A lone tryptophan, set in a helix among leucines, isoleucines and lysines, stands out near the N-terminus of the target, a bacterial XRE family transcriptional regulator.

Target sequence: MSVSYKKLWIHLIEKNMKRTDLIKLTGITSNTLANMGKDEYISMKNLERICKAMNLTPSDILEFVED

Starting nanobody sequence: QVQLVESGGGSVQAGGSLRLSCAASGNIKYIQFMGWFRQAPGKEREGVAALKTRNGSTYYADSVKGRFTVSLDNAKNTVYLQMNSLKPEDTALYYCAALELRPGKDSSDYDFSFYWGQGTQVTVSA

The predicted pose of the binder on its target:
Amino acid sequence: MSVSYKKLWIHLIEKNMKRTDLIKLTGITSNTLANMGKDEYISMKNLERICKAMNLTPSDILEFVED
Amino acid sequence: QVQLVESGGGSVQAGGSLRLSCAASGNIKYIQFMGWFRQAPGKEREGVAALKTRNGSTYYADSVKGRFTVSLDNAKNTVYLQMNSLKPEDTALYYCAALELRPGKDSSDYDFSFYWGQGTQVTVSA
């Protein structure tokens, strides 16, 4: 079982949102963003930050996938 | 620097098919995601279909599921969008996009870059 953030990337591309805009909007660190780019787990706190800042639900951001 | 060139757009009647191509060139080593986006007049740009280049995992908007198929030819660095059962509401300017994610100078820092093609028009008449 692993995690995919492809839905989030689609949303960012739709909004033409740059890396710096995302960091400023959500308050997540560059390290957290890098972990998401590698499809690694993030903290629930960081997930909450993204959800609140972007008005998204967790299911809009990630999904769990079979290995 | 990555360049994306779309082709395959055109006019077709409802129920018809079109196949879009997007050839990627330049330094494509770190492209993690490629896909298709569209914008109809007076509407916001929306994601249509995309894939992750490493493992082929796909995304489809609900409005195109079962009708459109995204695929990648690694040998040609080309992503395709096969569009079947086209409807007038599919009329839009279709853009190829790519997400580059490469390591920064600091091991904990990553550079995101989005690359866009020029767009190719798809028109579906009733």

Nothing here was measured: the structures and the effects of the edits were all predictions. Each design was made from, and compared with, the best one so far, called the reference. Residues belong to the nanobody unless they are identified as the target's, and CDR1, CDR2 and CDR3 are its three variable loops.

## Design 1

With F33E in CDR1, Y59W in CDR2, and D109E and F114Y in CDR3, the first design ranked lower than the start. The edits added a negative charge and enlarged three side chains, but neither nanobody could be placed reliably on the target, so no contact explained the difference.

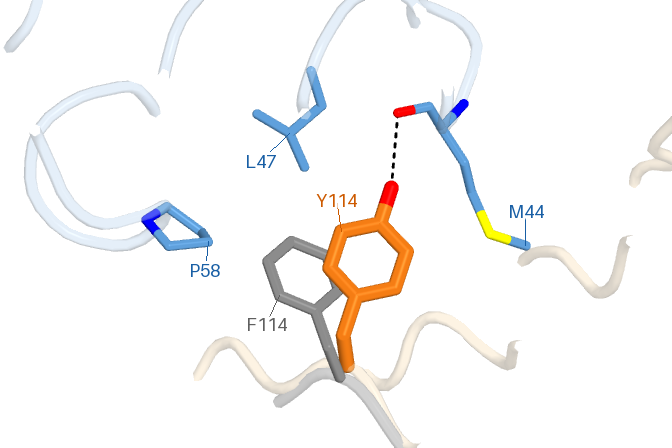
F114Y near target M44, L47 and P58, with the old binder laid onto the new pose; old side chains are gray, new ones orange and target residues blue. Each close-up shows one of several predicted models, with close polar atoms joined by dashes; the discussion ignores those that don't recur across predictions.

## Design 2

N55S in CDR2, together with P103S, S108D and Y110P in CDR3, was expected to reduce affinity. Removing one proline and introducing another may have changed the shapes open to CDR3, although the binding mode remained too uncertain to tell.

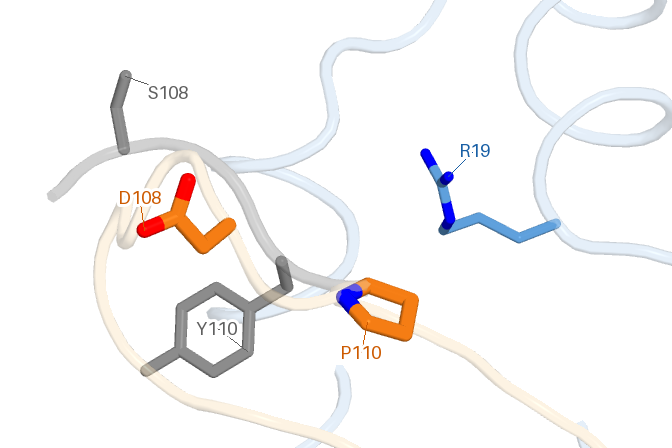
Y110P and S108D near target R19, with the old binder laid onto the new pose.

## Design 3

The design carrying A97P and Y110S in CDR3 was predicted to bind worse. It constrained the backbone at the base of the loop and removed an aromatic ring. Again there was no dependable interface to interpret, and the start remained the reference.

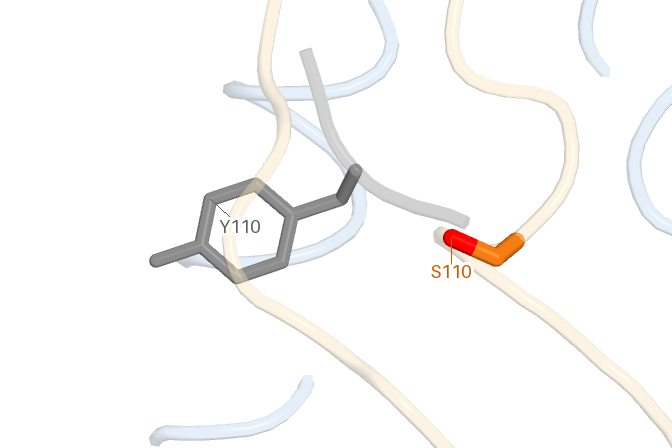
Y110S in the new pose, with no target residue close enough to be drawn.

## Design 4

F33I in CDR1, with R102F and F112W in CDR3, was expected to enhance affinity, and this design became the reference. A credible pose now emerged. I33 lay against target W9, while W112 nestled among target W9, L12, K18, R19, L22 and L33 and hydrogen-bonded to the backbone of target M17. F102 made no lasting contact.

Tryptophan offers more nonpolar surface than phenylalanine and a ring NH that can donate a hydrogen bond, which plausibly suited this leucine-lined patch. Its contribution could not, however, be separated from those of the other two edits.

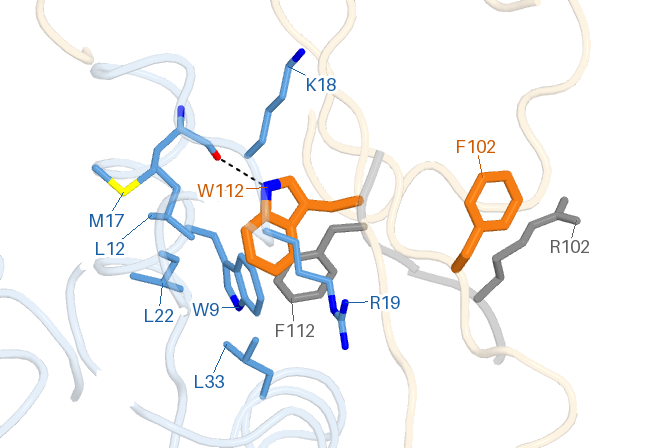
F112W and R102F, shown with target W9, L12, M17, K18, R19, L22 and L33.

## Design 5

Combining Y59N, L99Y and W112F gave a design that ranked far lower. In the reference, Y59 rested on target I10 and L99 on target W9 and I13; the variant had no reliable placement. Losing a ring at 59, crowding position 99 or giving up the hydrogen bond at 112 could each have contributed.

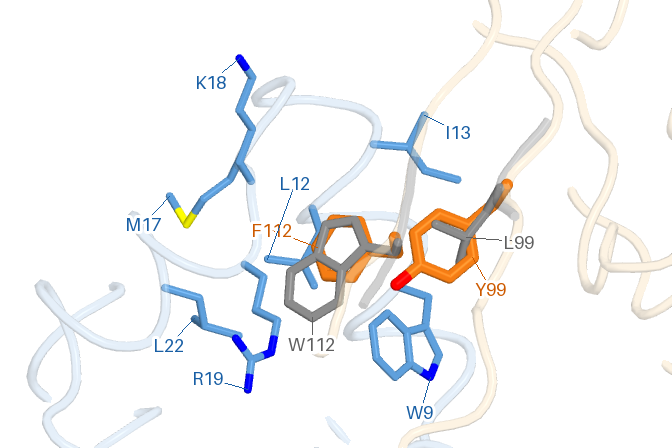
W112F and L99Y laid onto the reference pose, near target W9, L12, I13 and M17.

## Design 6

With L99M and P103A in CDR3, the nanobody was predicted to bind worse. L99 had touched target W9 and I13, whereas P103 had no consistent partner. Both replacements allow more motion, which may have been why the pose became uncertain.

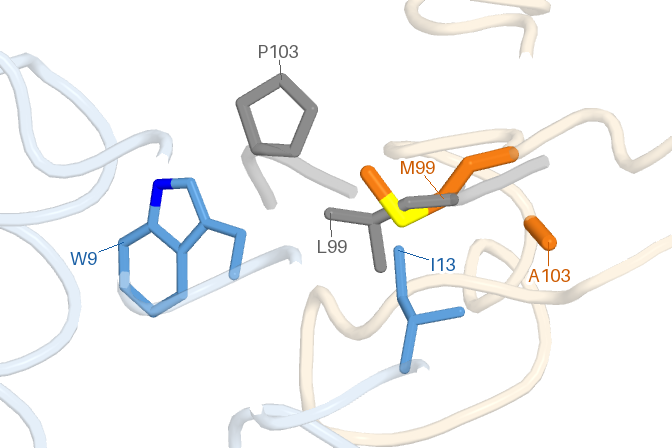
L99M and P103A, shown with target W9 and I13.

## Design 7

Pairing L99M with G104A also ranked lower, and the contacts of position 99 with target W9 and I13 could no longer be assigned. G104 had made no steady contact, but glycine permits backbone angles that alanine disfavors and may have helped the loop turn.

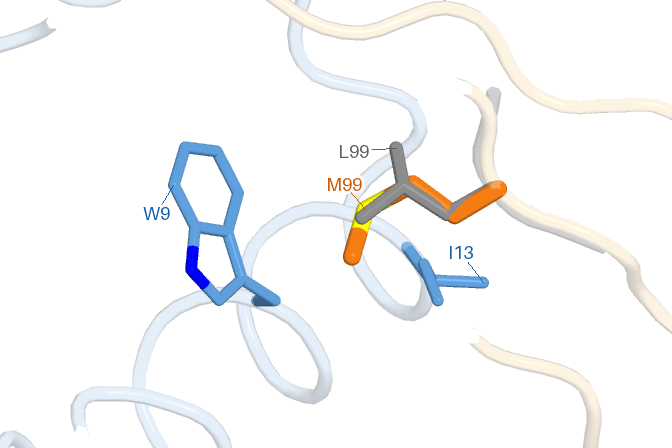
L99M laid onto the reference pose, beside target W9 and I13.

## Design 8

P103A and G104A together were expected to reduce affinity greatly. Neither original residue had held on to the target, yet the variant lost its defined pose. Direct contacts did not explain this; an effect on loop shape was one possibility.

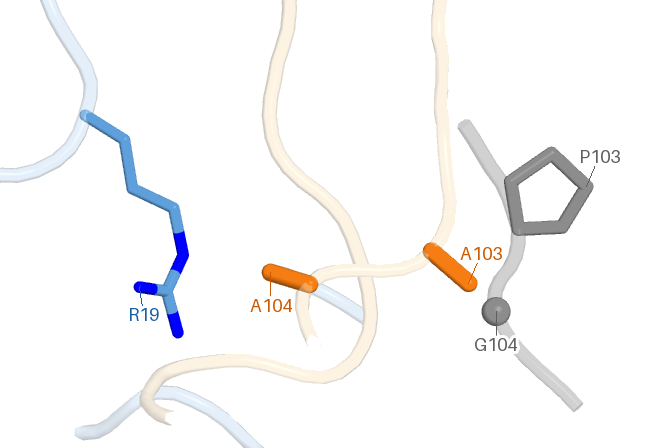
P103A and G104A laid onto the reference pose, with target R19.

## Design 9

A design combining I28T in CDR1 and K52I in CDR2 with L99M and P103A was predicted to bind far better and became the reference. K52 had touched target K6 and formed a salt bridge with target D39; I52 kept only the first contact. M99 covered target W9 and I13 as leucine had, and positions 28 and 103 still lacked regular partners.

Elsewhere, I33 reached target I13, and D111 gained contact with target K18 and a hydrogen bond to the backbone of target R19. Y110 left target A34, and W112 lost its hydrogen bond to target M17.

Since L99M and P103A alone had ranked lower, the reversal depended on I28T, K52I or both. Removing a positive charge beside target K6 was a plausible reason.

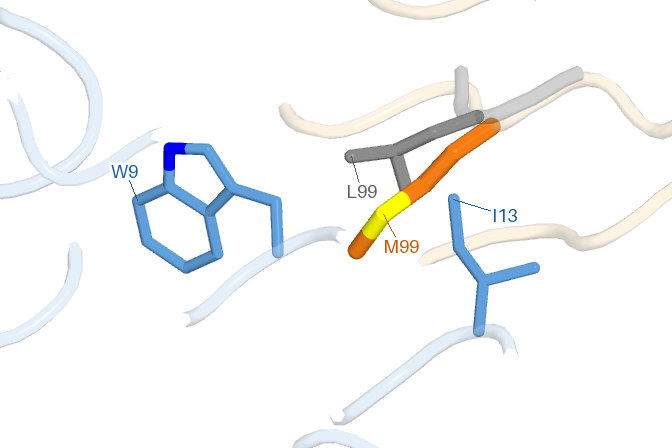
L99M beside target W9 and I13.

## Design 10

S57Y, L101I and D111N were expected to reduce affinity sharply. S57 had hydrogen-bonded to target K6, L101 had leaned on target W9, and D111 had met target K18 and R19. The variant could not be placed with confidence, perhaps because of added bulk at 57, altered branching at 101 or the loss of an acid beside two basic residues.

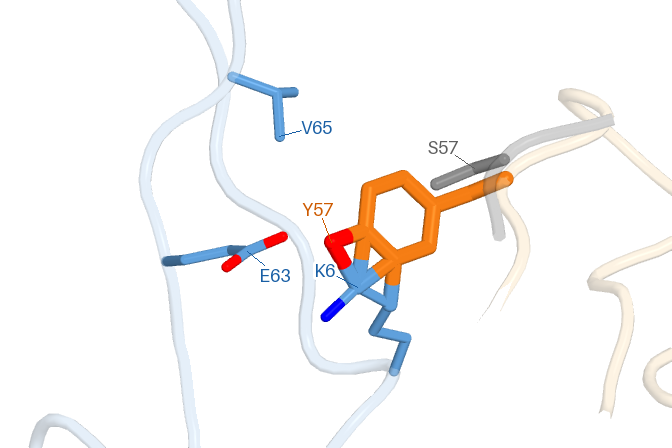
S57Y, shown with target K6, E63 and V65.

## Design 11

The design with I33R, Y59L, S108R and Y110M ranked far lower and had no trustworthy pose. I33 had covered target W9 and I13, a nonpolar surface probably ill suited to arginine, and Y59 had lain along target K7 and I10. S108 had grazed target R19, where another arginine might be repelled. Y110 had bonded to that residue through its backbone, so the effect of methionine was unclear.

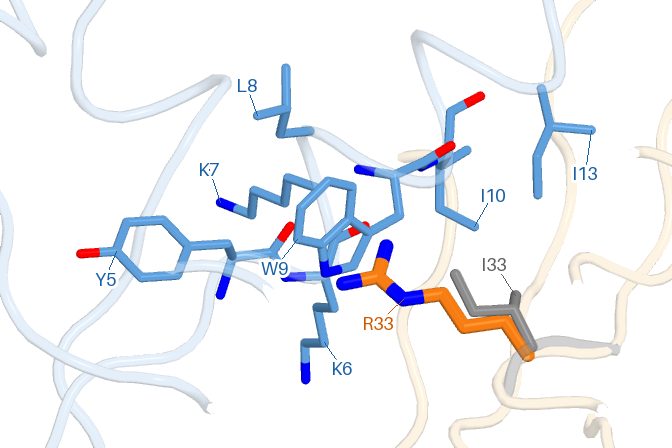
I33R laid onto the reference pose, near target K6, W9, I10 and I13.

## Design 12

R54S and S57N in CDR2 were expected to enhance affinity, and both were carried into a new reference. The salt bridge from R54 to target D39 and the hydrogen bond from S57 to target K6 disappeared, and neither replacement found a stable partner. T58 also lost its backbone hydrogen bond to target K6, and D111 its contact with target K18 and hydrogen bond to target R19.

In exchange, I33 and A50 closed onto target I10, and Y59 hydrogen-bonded to target E63. The benefit therefore seemed indirect, as though releasing these polar links let the nanobody settle more snugly against the helix.

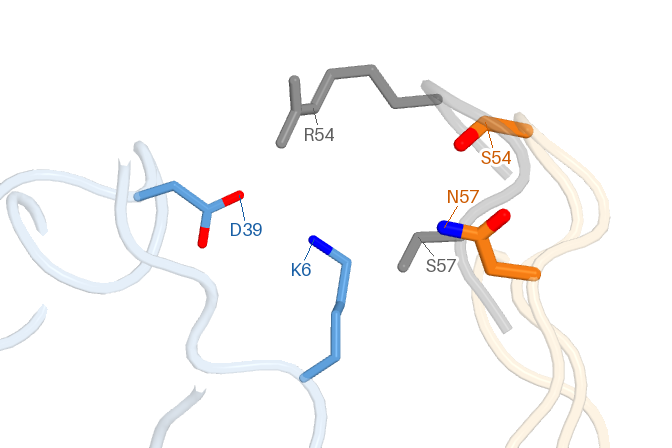
S57N and R54S, shown with target K6 and D39.

## Design 13

After Y59A, S108Q, W112T and F114S, the nanobody was predicted to bind far worse. Y59 had spanned target K6, K7, I10 and E63, S108 had touched target N31, W112 had occupied the leucine-lined patch, and F114 had covered target L12, I13, N16 and M17. No clear pose survived, probably because three broad aromatic surfaces were removed at once.

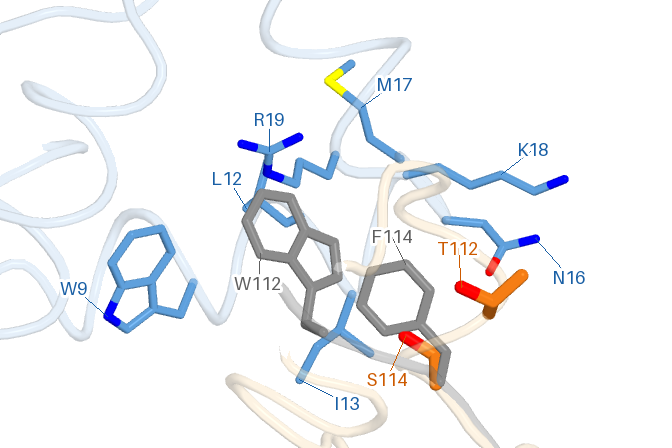
W112T and F114S laid onto the reference pose, near target L12, I13, N16, M17 and R19.

## Design 14

The CDR3 edits M99A, S108D, Y110V and D111A produced a design that ranked far lower. M99 had contacted target W9, L12 and I13, and Y110 had stretched across target W9, L33, A34 and G37, while S108 and D111 met target N31 and R19, respectively. The shorter side chains probably could not reach as far, though the new pose was too uncertain to show it.

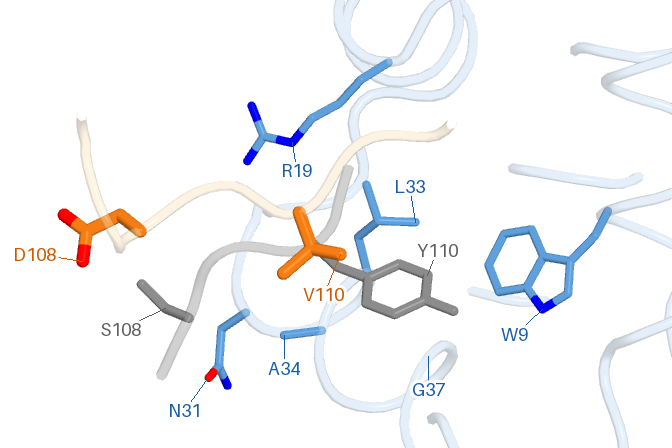
Y110V and S108D laid onto the reference pose, near target W9, N31, L33, A34 and G37.

## Design 15

G104A with S108Q was expected to reduce affinity substantially, and the binding mode became ill defined. The small S108 had fitted against target N31, while G104 had no regular partner. A longer side chain at the first position or a stiffer backbone at the second might have disturbed CDR3.

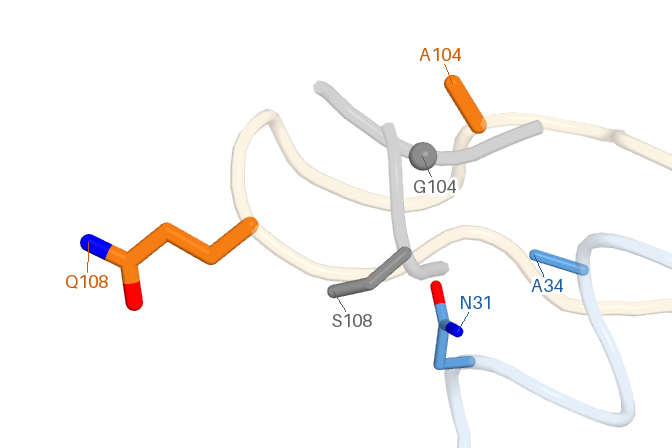
S108Q and G104A laid onto the reference pose, with target N31 and A34.

## Design 16

Adding K29R in CDR1 to G104A and S108Q likewise gave a design that ranked far lower than the reference, this time with an interpretable pose. Positions 29 and 104 remained without steady contacts, and Q108 only brushed target S30 and N31. Y110 came away from target W9 and L33, suggesting that the loop had shifted.

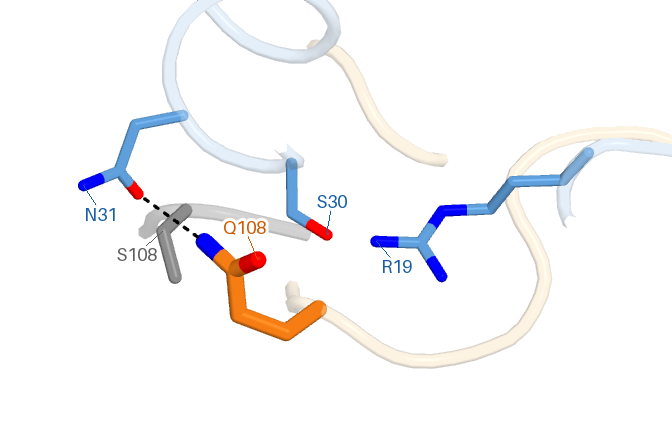
S108Q near target R19, S30 and N31, with the old binder laid onto the new pose.

## Design 17

The design carrying I52V, S107T, D109Y and D111L was predicted to bind far worse and could not be reliably positioned. I52 had touched target K6, and S107 had skimmed target A34 and K38. D109 had formed a salt bridge with target R19, against which D111 also rested, so replacing both acids probably left that arginine poorly matched.

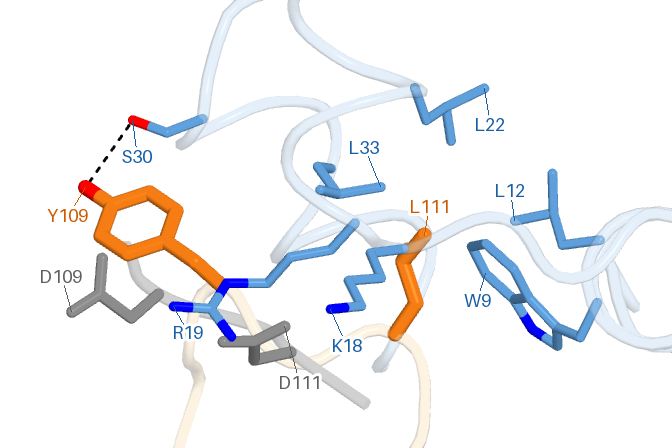
D111L and D109Y, shown with target W9, K18, R19, L22 and S30.

## Design 18

S108Q and Y110E were expected to reduce affinity greatly. Q108 left target N31 and barely reached target R19. E110 kept the backbone hydrogen bond to target R19 but none of the tyrosine's contacts with target W9, L33, A34 and G37, a nonpolar surface unlikely to welcome a carboxylate.

T58, L101 and D111 regained contacts with target K6, W9 and K18, respectively. These apparently did not compensate, as I33 also withdrew from target I10 and I13, and A50 from target I10.

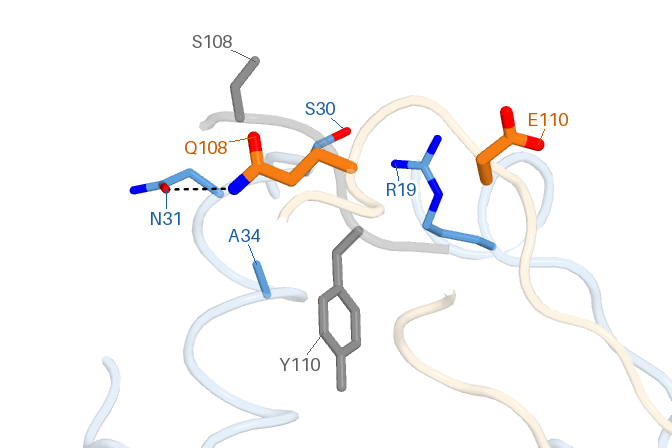
Y110E and S108Q near target R19, S30, N31 and A34, with the old binder laid onto the new pose.

## What the predictions favored

Design 12 was the best overall and was predicted to bind far better than the start, although its interface was modelled with only moderate confidence. It carried I28T, F33I, K52I, R54S, S57N, L99M, R102F, P103A and F112W.

Final sequence: QVQLVESGGGSVQAGGSLRLSCAASGNTKYIQIMGWFRQAPGKEREGVAALITSNGNTYYADSVKGRFTVSLDNAKNTVYLQMNSLKPEDTALYYCAAMELFAGKDSSDYDWSFYWGQGTQVTVSA

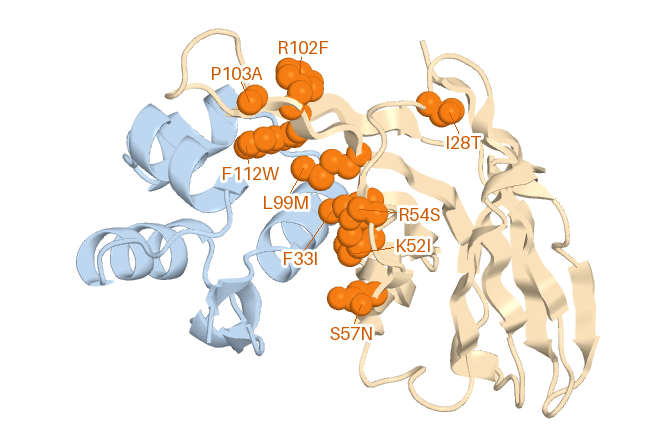
The final complex, with the target pale blue, the binder pale orange and side chains that differ from the start as orange spheres.

The predictions favored nonpolar cover for target W9, I10, L12 and I13, supplied by I33, A50 and M99 and extended by framework F37 and W116. Around this they favored large aromatics: Y59 beside target I10 and E63, Y110 across target W9, L33 and A34, F114 over target L12 and I13, and W112 among the target's leucines, hydrogen-bonded to the backbone of target M17. At the edges, the best design had an uncharged residue at 52 beside target K6, a small serine at 108, and acids at 109 and 111 beside target R19. Salt bridges to target D39 were dispensable.

Because edits always came in groups, the preferences at single positions remained inferences. With that caution, the predictions favored keeping glycine at 104 and avoiding charge at 33 or 110, a larger residue at 108, loss of the acids near target R19, and smaller replacements for the aromatics at 59, 110, 112 and 114.